# A nanobody against a Thermotogae cysteine methyltransferase

The starting design was a nanobody set against a helical surface and a neighbouring loop of a cysteine methyltransferase from Thermotogae.

Target sequence: MGGKSSLYKRIYETVRRVPRGKVATYGQIANIVGCTPRMVGFALAALKADDVPWHRIVNSKGTISLKDSDWGVIQRQMLEDEGIEFNEKKIDLARFGWQGDEY

Starting nanobody: DVQLVESGGGLVQPGGSLRLSCAASESISSIILMAWYRQGPGEQRELVAVIVSDELTYYADSVKGRFTISRDNAKNMVYLLMSNLRPEDTAVYYCNRRNRDPWGQGTQVTVSS

Numbering is sequential along each chain and follows no antibody scheme. The structures were computed rather than measured, so every effect on binding is a prediction.

The binder's CDR2 lay along the target helix running from D70 to E82, with framework L47 alongside. CDR1 followed the target loop from D50 to P53, and its L33 reached W71 and M78. From CDR3, R97 and R100 formed salt bridges with target D50, while R98 rested against W54 and W71.

Each variant was built from, and compared with, the best design so far, which we call the reference.

## 1. Positions 50 and 58

We began in CDR2, with V to Y at position 50 and Y to F at position 58. The valine touched target W71 and I74, while the tyrosine hydrogen-bonded to D70 and lay against V73 and I74.

The variant scored far below the reference, with no reliable pose. Crowding at 50 or the missing hydroxyl at 58 could have been responsible.

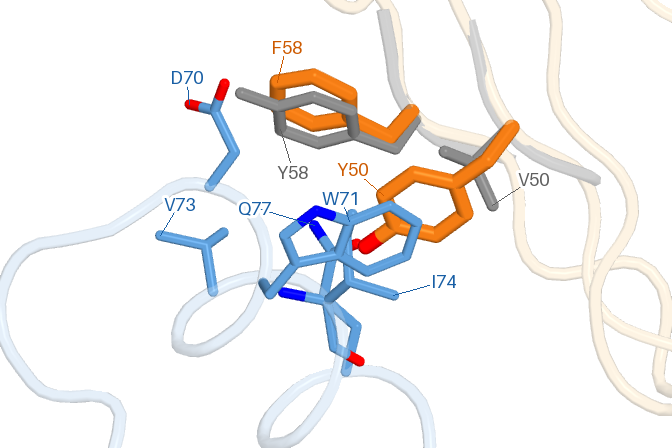
Y58F and V50Y, overlaid on the reference pose near target D70, W71 and I74, with old side chains gray, new ones orange and target residues blue. In every panel, a dashed line is a polar contact in that particular model; the text goes by what most predictions agree on, which may be fewer bonds.

## 2. Position 56

Next came L to Y at position 56, where the CDR2 leucine met target Q77, M78 and D81.

This was predicted to bind far worse, and its placement was uncertain. An aromatic ring may have been too bulky against the helix.

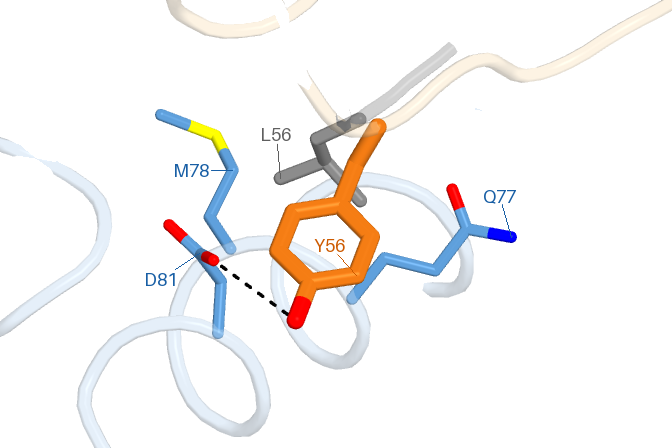
L56Y beside target Q77, M78 and D81.

## 3. Positions 32 and 98

Here we had I to H at position 32 and R to L at position 98. The isoleucine shared a backbone hydrogen bond with target D50 and touched D51, V52 and P53. The arginine lay against target W54 and W71.

The modelled interface deteriorated sharply, leaving no trustworthy arrangement to inspect. Either mutation could have done the damage.

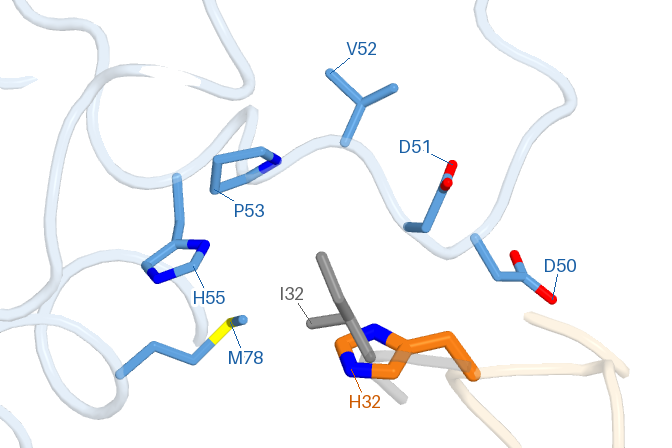
I32H beside the target loop from D50 to P53.

## 4. Positions 50 and 52

The mutations were V to G at position 50 and V to I at position 52. These CDR2 valines covered target W71 and I74, and M78, respectively.

The pair was computed to be highly unfavorable, with no convincing pose. Glycine may have left a hydrophobic gap, though the larger isoleucine could also have interfered.

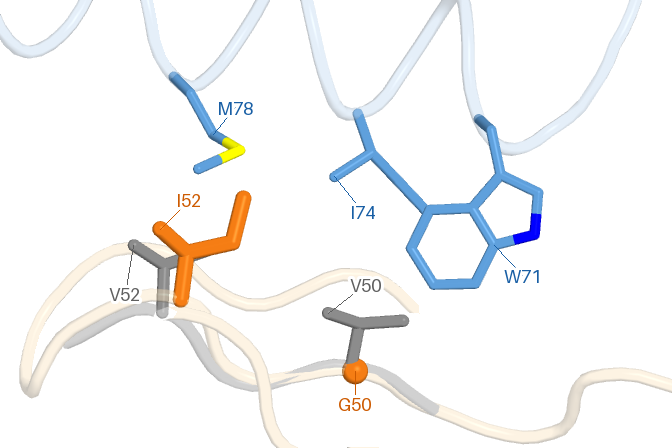
V52I and V50G, overlaid on the reference pose near target W71, I74 and M78.

## 5. Positions 97 and 100

In CDR3 we tried R to K at position 97 and R to S at position 100. Both arginines paired with target D50, and R100 also hydrogen-bonded to the backbone of K48.

Predicted binding was about the same, so the reference stayed. Lysine kept the salt bridge, serine made no lasting contact, and binder V50 lost touch with target W71. One positive partner for D50 may have been enough.

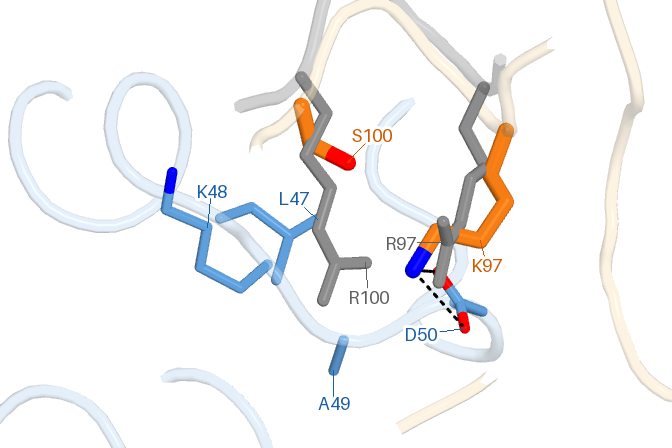
R97K and R100S near target K48 and D50.

## 6. Positions 50 and 58

This variant carried V to F at position 50 and Y to N at position 58, replacing side chains that covered target D70, W71, V73 and I74.

It scored far below the reference and could not be placed reliably. Added bulk at 50 and the loss of a ring at 58 were both plausible causes.

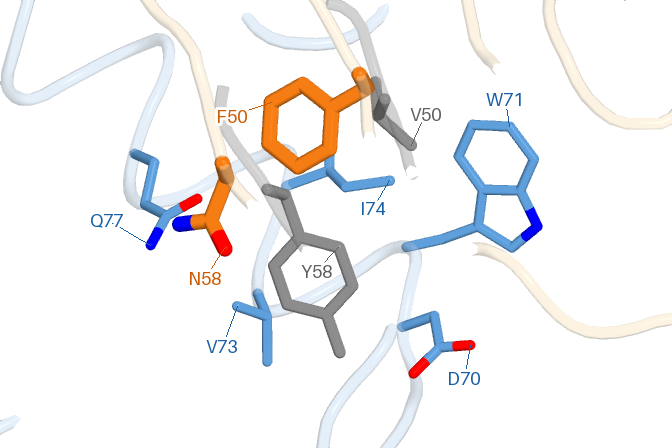
Y58N and V50F beside target D70, W71, V73 and I74.

## 7. Position 50

Then came V to L at position 50 alone, changing the residue that sat against target W71 and I74.

Predicted binding was far worse, with no dependable pose. Even one extra carbon and a shifted branch sufficed. With every replacement here having fared badly, the site seemed to need valine's particular size and shape.

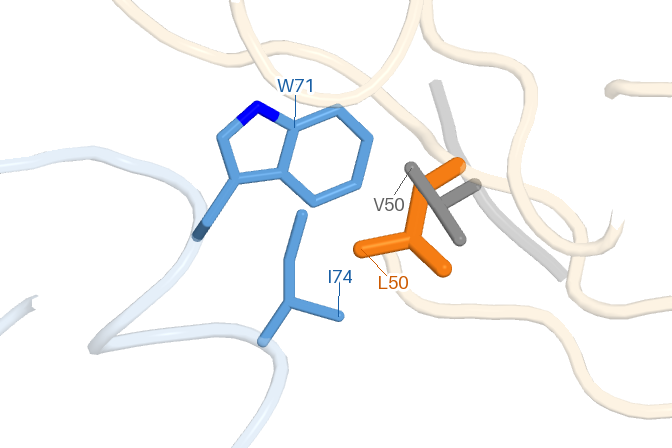
V50L beside target W71 and I74.

## 8. Positions 58 and 98

We combined Y to H at position 58 with R to S at position 98. The tyrosine hydrogen-bonded to target D70, and the arginine covered W54 and W71.

The modelled interface deteriorated. Histidine kept the hydrogen bond, but serine only grazed W71. Binder L33 also lost target M78, and binder V50 lost W71. Two smaller side chains probably left this surface less well covered.

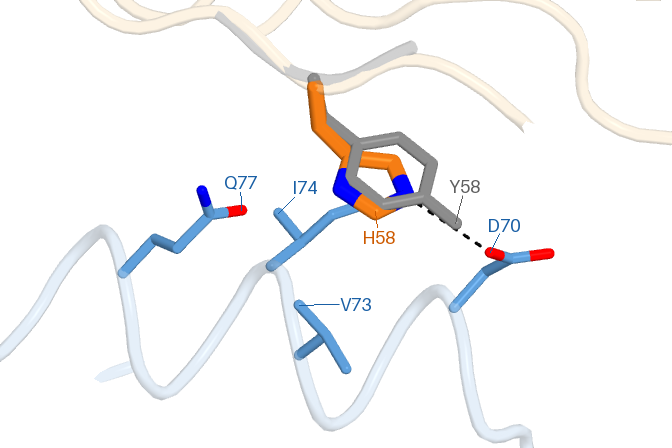
Y58H beside target D70, V73 and I74.

## 9. Position 34

The next mutation was M to L at position 34, a CDR1 residue with no sustained target contact.

The variant was predicted to bind better and became the reference. Leucine made no lasting contact either, and binder R97 lost its close packing with target D50 while keeping the salt bridge. The contacts did not explain the gain; better packing inside the nanobody was one possibility.

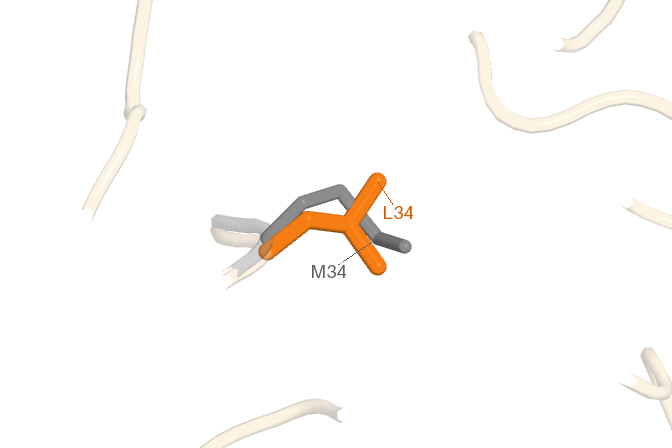
M34L, with no target residue near enough to draw.

## 10. Positions 30 and 56

With L34 in place, we tried S to R at position 30 and L to I at position 56. The CDR1 serine brushed target D50 and D51, and the leucine met Q77, M78 and D81.

The combination was computed to be unfavorable. Arginine gained a salt bridge to D51 and isoleucine kept the leucine's partners, but binder L33 lost target M78. The new charge pair, perhaps too exposed to contribute much, did not secure a gain.

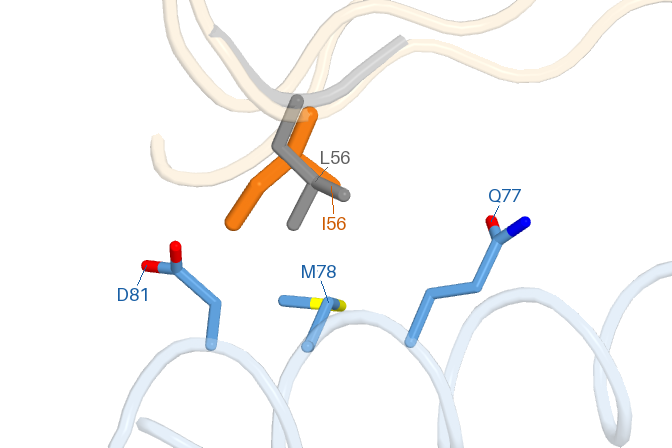
L56I beside target Q77, M78 and D81.

## 11. Positions 33 and 58

This pair was L to D at position 33 and Y to W at position 58. The leucine touched target W71 and M78, and the tyrosine D70, V73 and I74.

It scored below the reference. Aspartate hydrogen-bonded to target W54 and touched W71, but no longer reached M78. Tryptophan lay against D70 and I74 without the hydrogen bond. Burying a charge among hydrophobic residues was a likely cost, though the mutations were not separated.

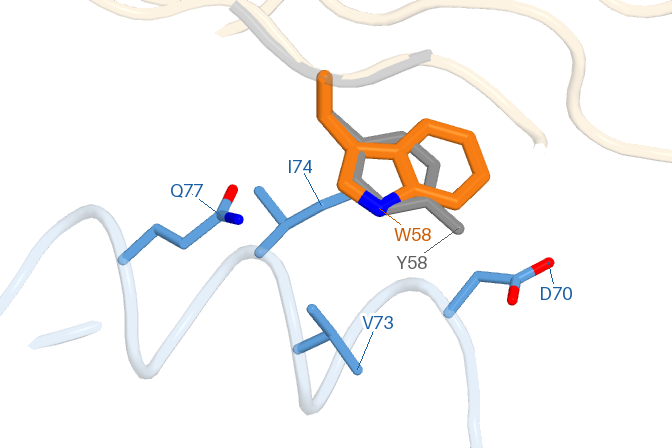
Y58W beside target D70, V73 and I74.

## 12. Positions 30 and 97

Next were S to E at position 30 and R to L at position 97. The serine skimmed target D50 and D51, and the arginine formed a salt bridge with D50.

The variant was predicted to bind worse. Glutamate remained peripheral, leucine touched D50 without pairing its charge, and binder R100 lost its hydrogen bond to target K48. Both mutations made the binder more negative, which probably suited this acidic loop poorly.

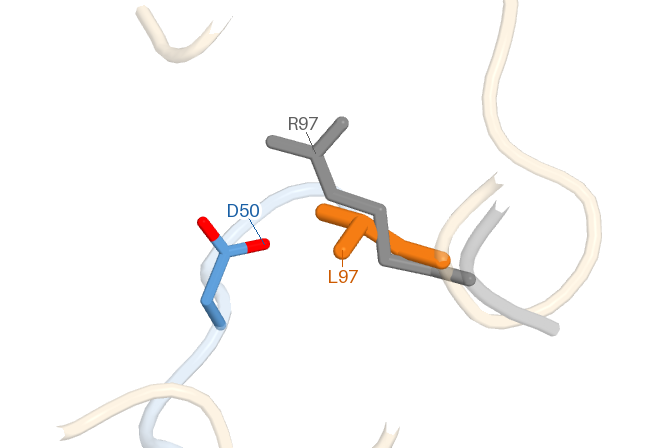
R97L beside target D50.

## 13. Positions 32 and 56

We then had I to V at position 32 and L to Y at position 56. The isoleucine followed the target loop from D50 to P53, while the leucine faced Q77, M78 and D81.

The pair scored far below the reference, without a credible pose. Tyrosine at 56 had already done this alone, so we learned little about the valine.

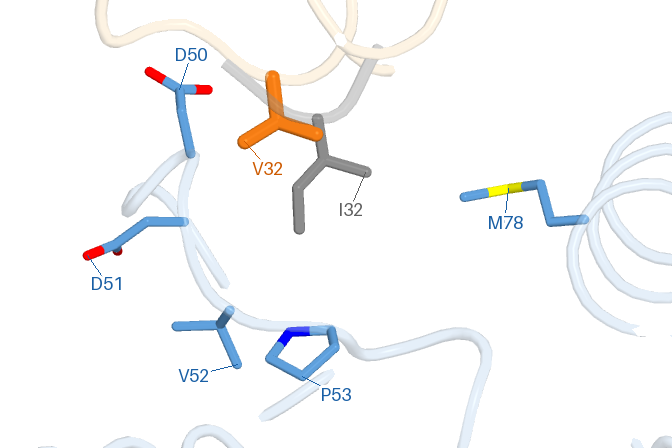
I32V beside the target loop from D50 to P53.

## 14. Position 52

A single mutation followed, V to S at position 52, where the binder's valine touched target M78.

The variant scored about level with the reference and was not kept. Serine made only faint contact with M78. Nearby, binder D54 gained a salt bridge to target R20 but approached the like-charged D81, and these effects may have balanced out.

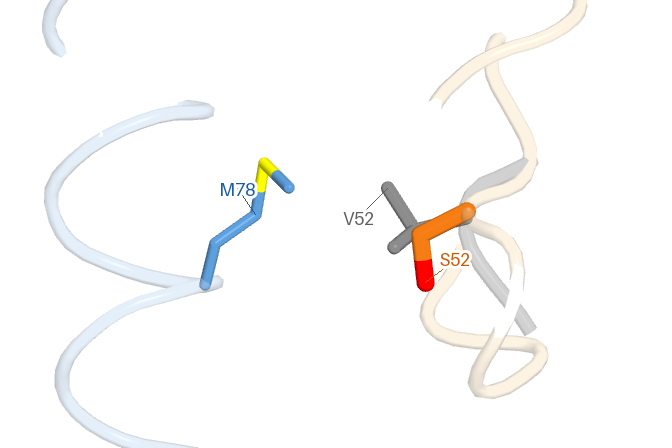
V52S beside target M78.

## 15. Position 98

Now came R to F at position 98, at the CDR3 residue lying against target W54 and W71.

This was computed to be strongly unfavorable. Phenylalanine still touched both tryptophans, while binder I32 traded packing on target P53 for D50, and binder R100 gained a hydrogen bond to the backbone of target L47. Those shifts hardly explained so large a drop. Arginine may have offered a cation–π attraction that phenylalanine, leucine and serine could not.

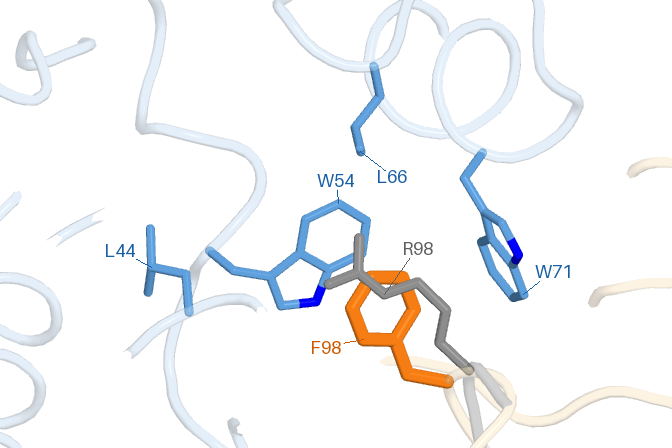
R98F among target L44, W54, L66 and W71.

## 16. Positions 52 and 56

Here V to S at position 52 came with L to V at position 56. Both original residues touched target M78, and the leucine also met Q77 and D81.

The modelled interface improved, and both mutations were carried forward. The smaller side chains kept those partners, and binder D54 paired with target R20 despite approaching D81 and E82. Since serine alone had been neutral, the gain seemed to need V56, perhaps because it let CDR2 settle more comfortably against the helix.

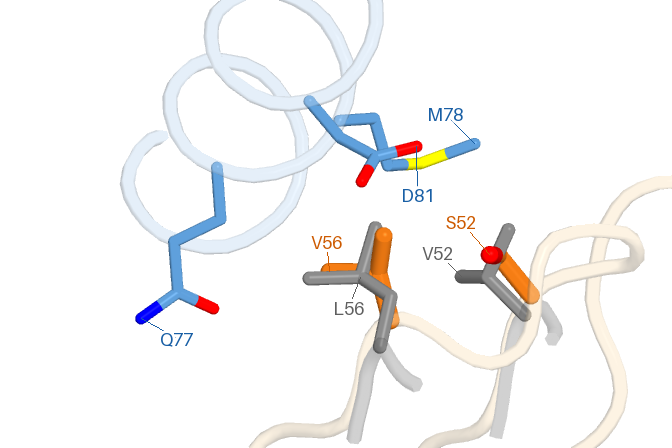
L56V and V52S beside target Q77, M78 and D81.

## 17. Positions 33 and 58

We next tried L to V at position 33 and Y to W at position 58. The leucine now touched target W54, W71 and M78, and the tyrosine still hydrogen-bonded to D70 and covered V73 and I74.

This variant scored above the reference and replaced it. Valine kept the leucine's partners, while tryptophan lay against D70 and I74 with no hydrogen bond. Binder I32 gained target W54, and binder L47 lost D70. The contrast with the earlier aspartate and tryptophan pair suggested that position 33 preferred a nonpolar residue, although the reference had changed in between.

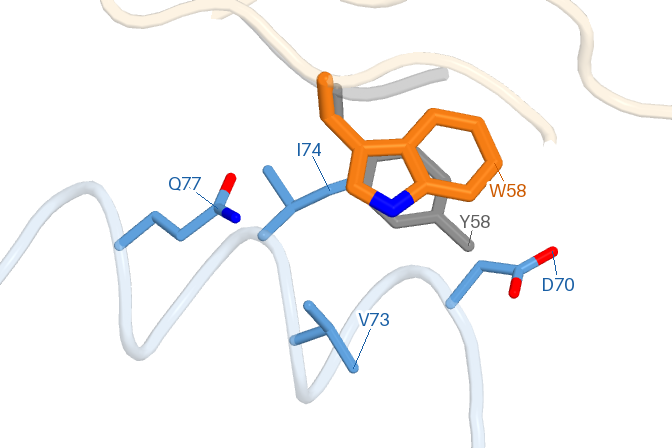
Y58W near target D70, V73, I74 and Q77.

## 18. Positions 31 and 54

The mutations here were I to D at position 31 and D to H at position 54. The CDR1 isoleucine touched target D50, and the CDR2 aspartate paired with R20 near D81 and E82.

Predicted binding was worse. The new aspartate sat beside the like-charged D50, histidine offered R20 a hydrogen bond in place of the salt bridge, and binder V56 lost target M78. Either the repulsion or the lost charge pair could have contributed.

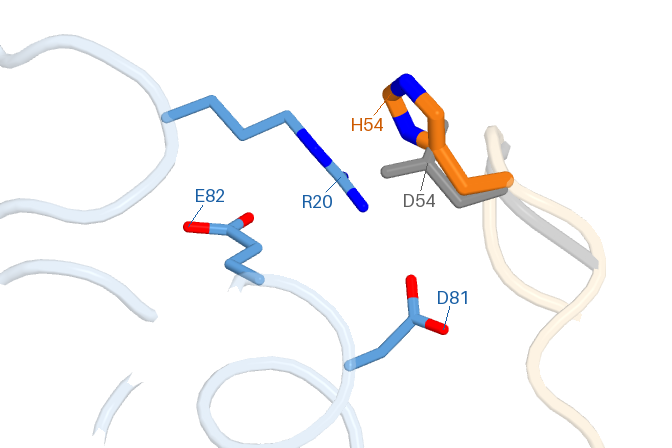
D54H beside target R20, D81 and E82.

## 19. Positions 31 and 57

This variant joined I to R at position 31 with T to I at position 57. The isoleucine rested against target D50, and the CDR2 threonine just reached Q77.

The modelled interface deteriorated greatly. I57 remained marginal, while the arginine hydrogen-bonded to the backbone of target D51 and approached the target's own R56. Binder I32 lost its backbone hydrogen bond to D50 and its contacts with target D51 and V52. The arginine had probably pulled CDR1 out of register, though it was not tested alone.

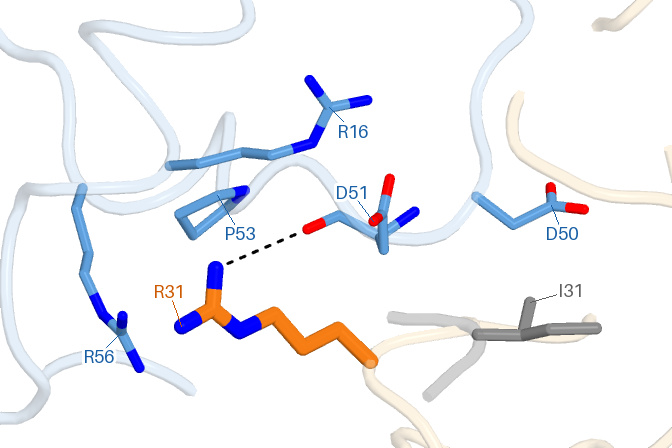
I31R near target D50, D51, P53 and R56.

## What the predictions favored

The best design was variant 17, carrying V33, L34, S52, V56 and W58. It was predicted to bind far better than the start, with a confidently modelled interface.

Final sequence: DVQLVESGGGLVQPGGSLRLSCAASESISSIIVLAWYRQGPGEQRELVAVISSDEVTWYADSVKGRFTISRDNAKNMVYLLMSNLRPEDTAVYYCNRRNRDPWGQGTQVTVSS

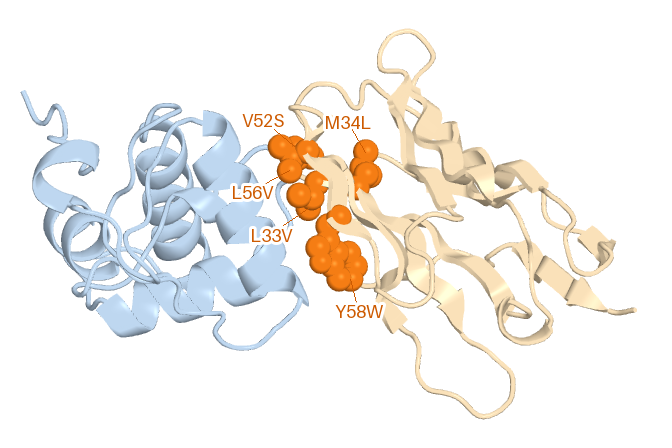
The final complex, with the target pale blue, the binder pale orange and side chains that differ from the start as orange spheres.

Over target W71, I74 and M78, the predictions favored compact hydrophobic side chains, with valine at binder positions 33, 50 and 56. Position 52 accepted serine, and position 58 suited a large aromatic ring, even without a hydrogen bond to target D70. Binder R98 was preferred against target W54 and W71, and leucine at 34 helped without a steady contact.

Along the target's acidic loop, they favored keeping binder I31 and I32, with the backbone hydrogen bond to D50, and a positive charge at 97. Binder R100 appeared more dispensable, while binder D54 supplied a partner for target R20.

The clearest things to avoid were replacing binder V50 or R98 and putting tyrosine at 56. On the weaker evidence of paired mutations, the predictions also disfavored charges at binder positions 30, 31 and 33, even when these added a salt bridge or hydrogen bond.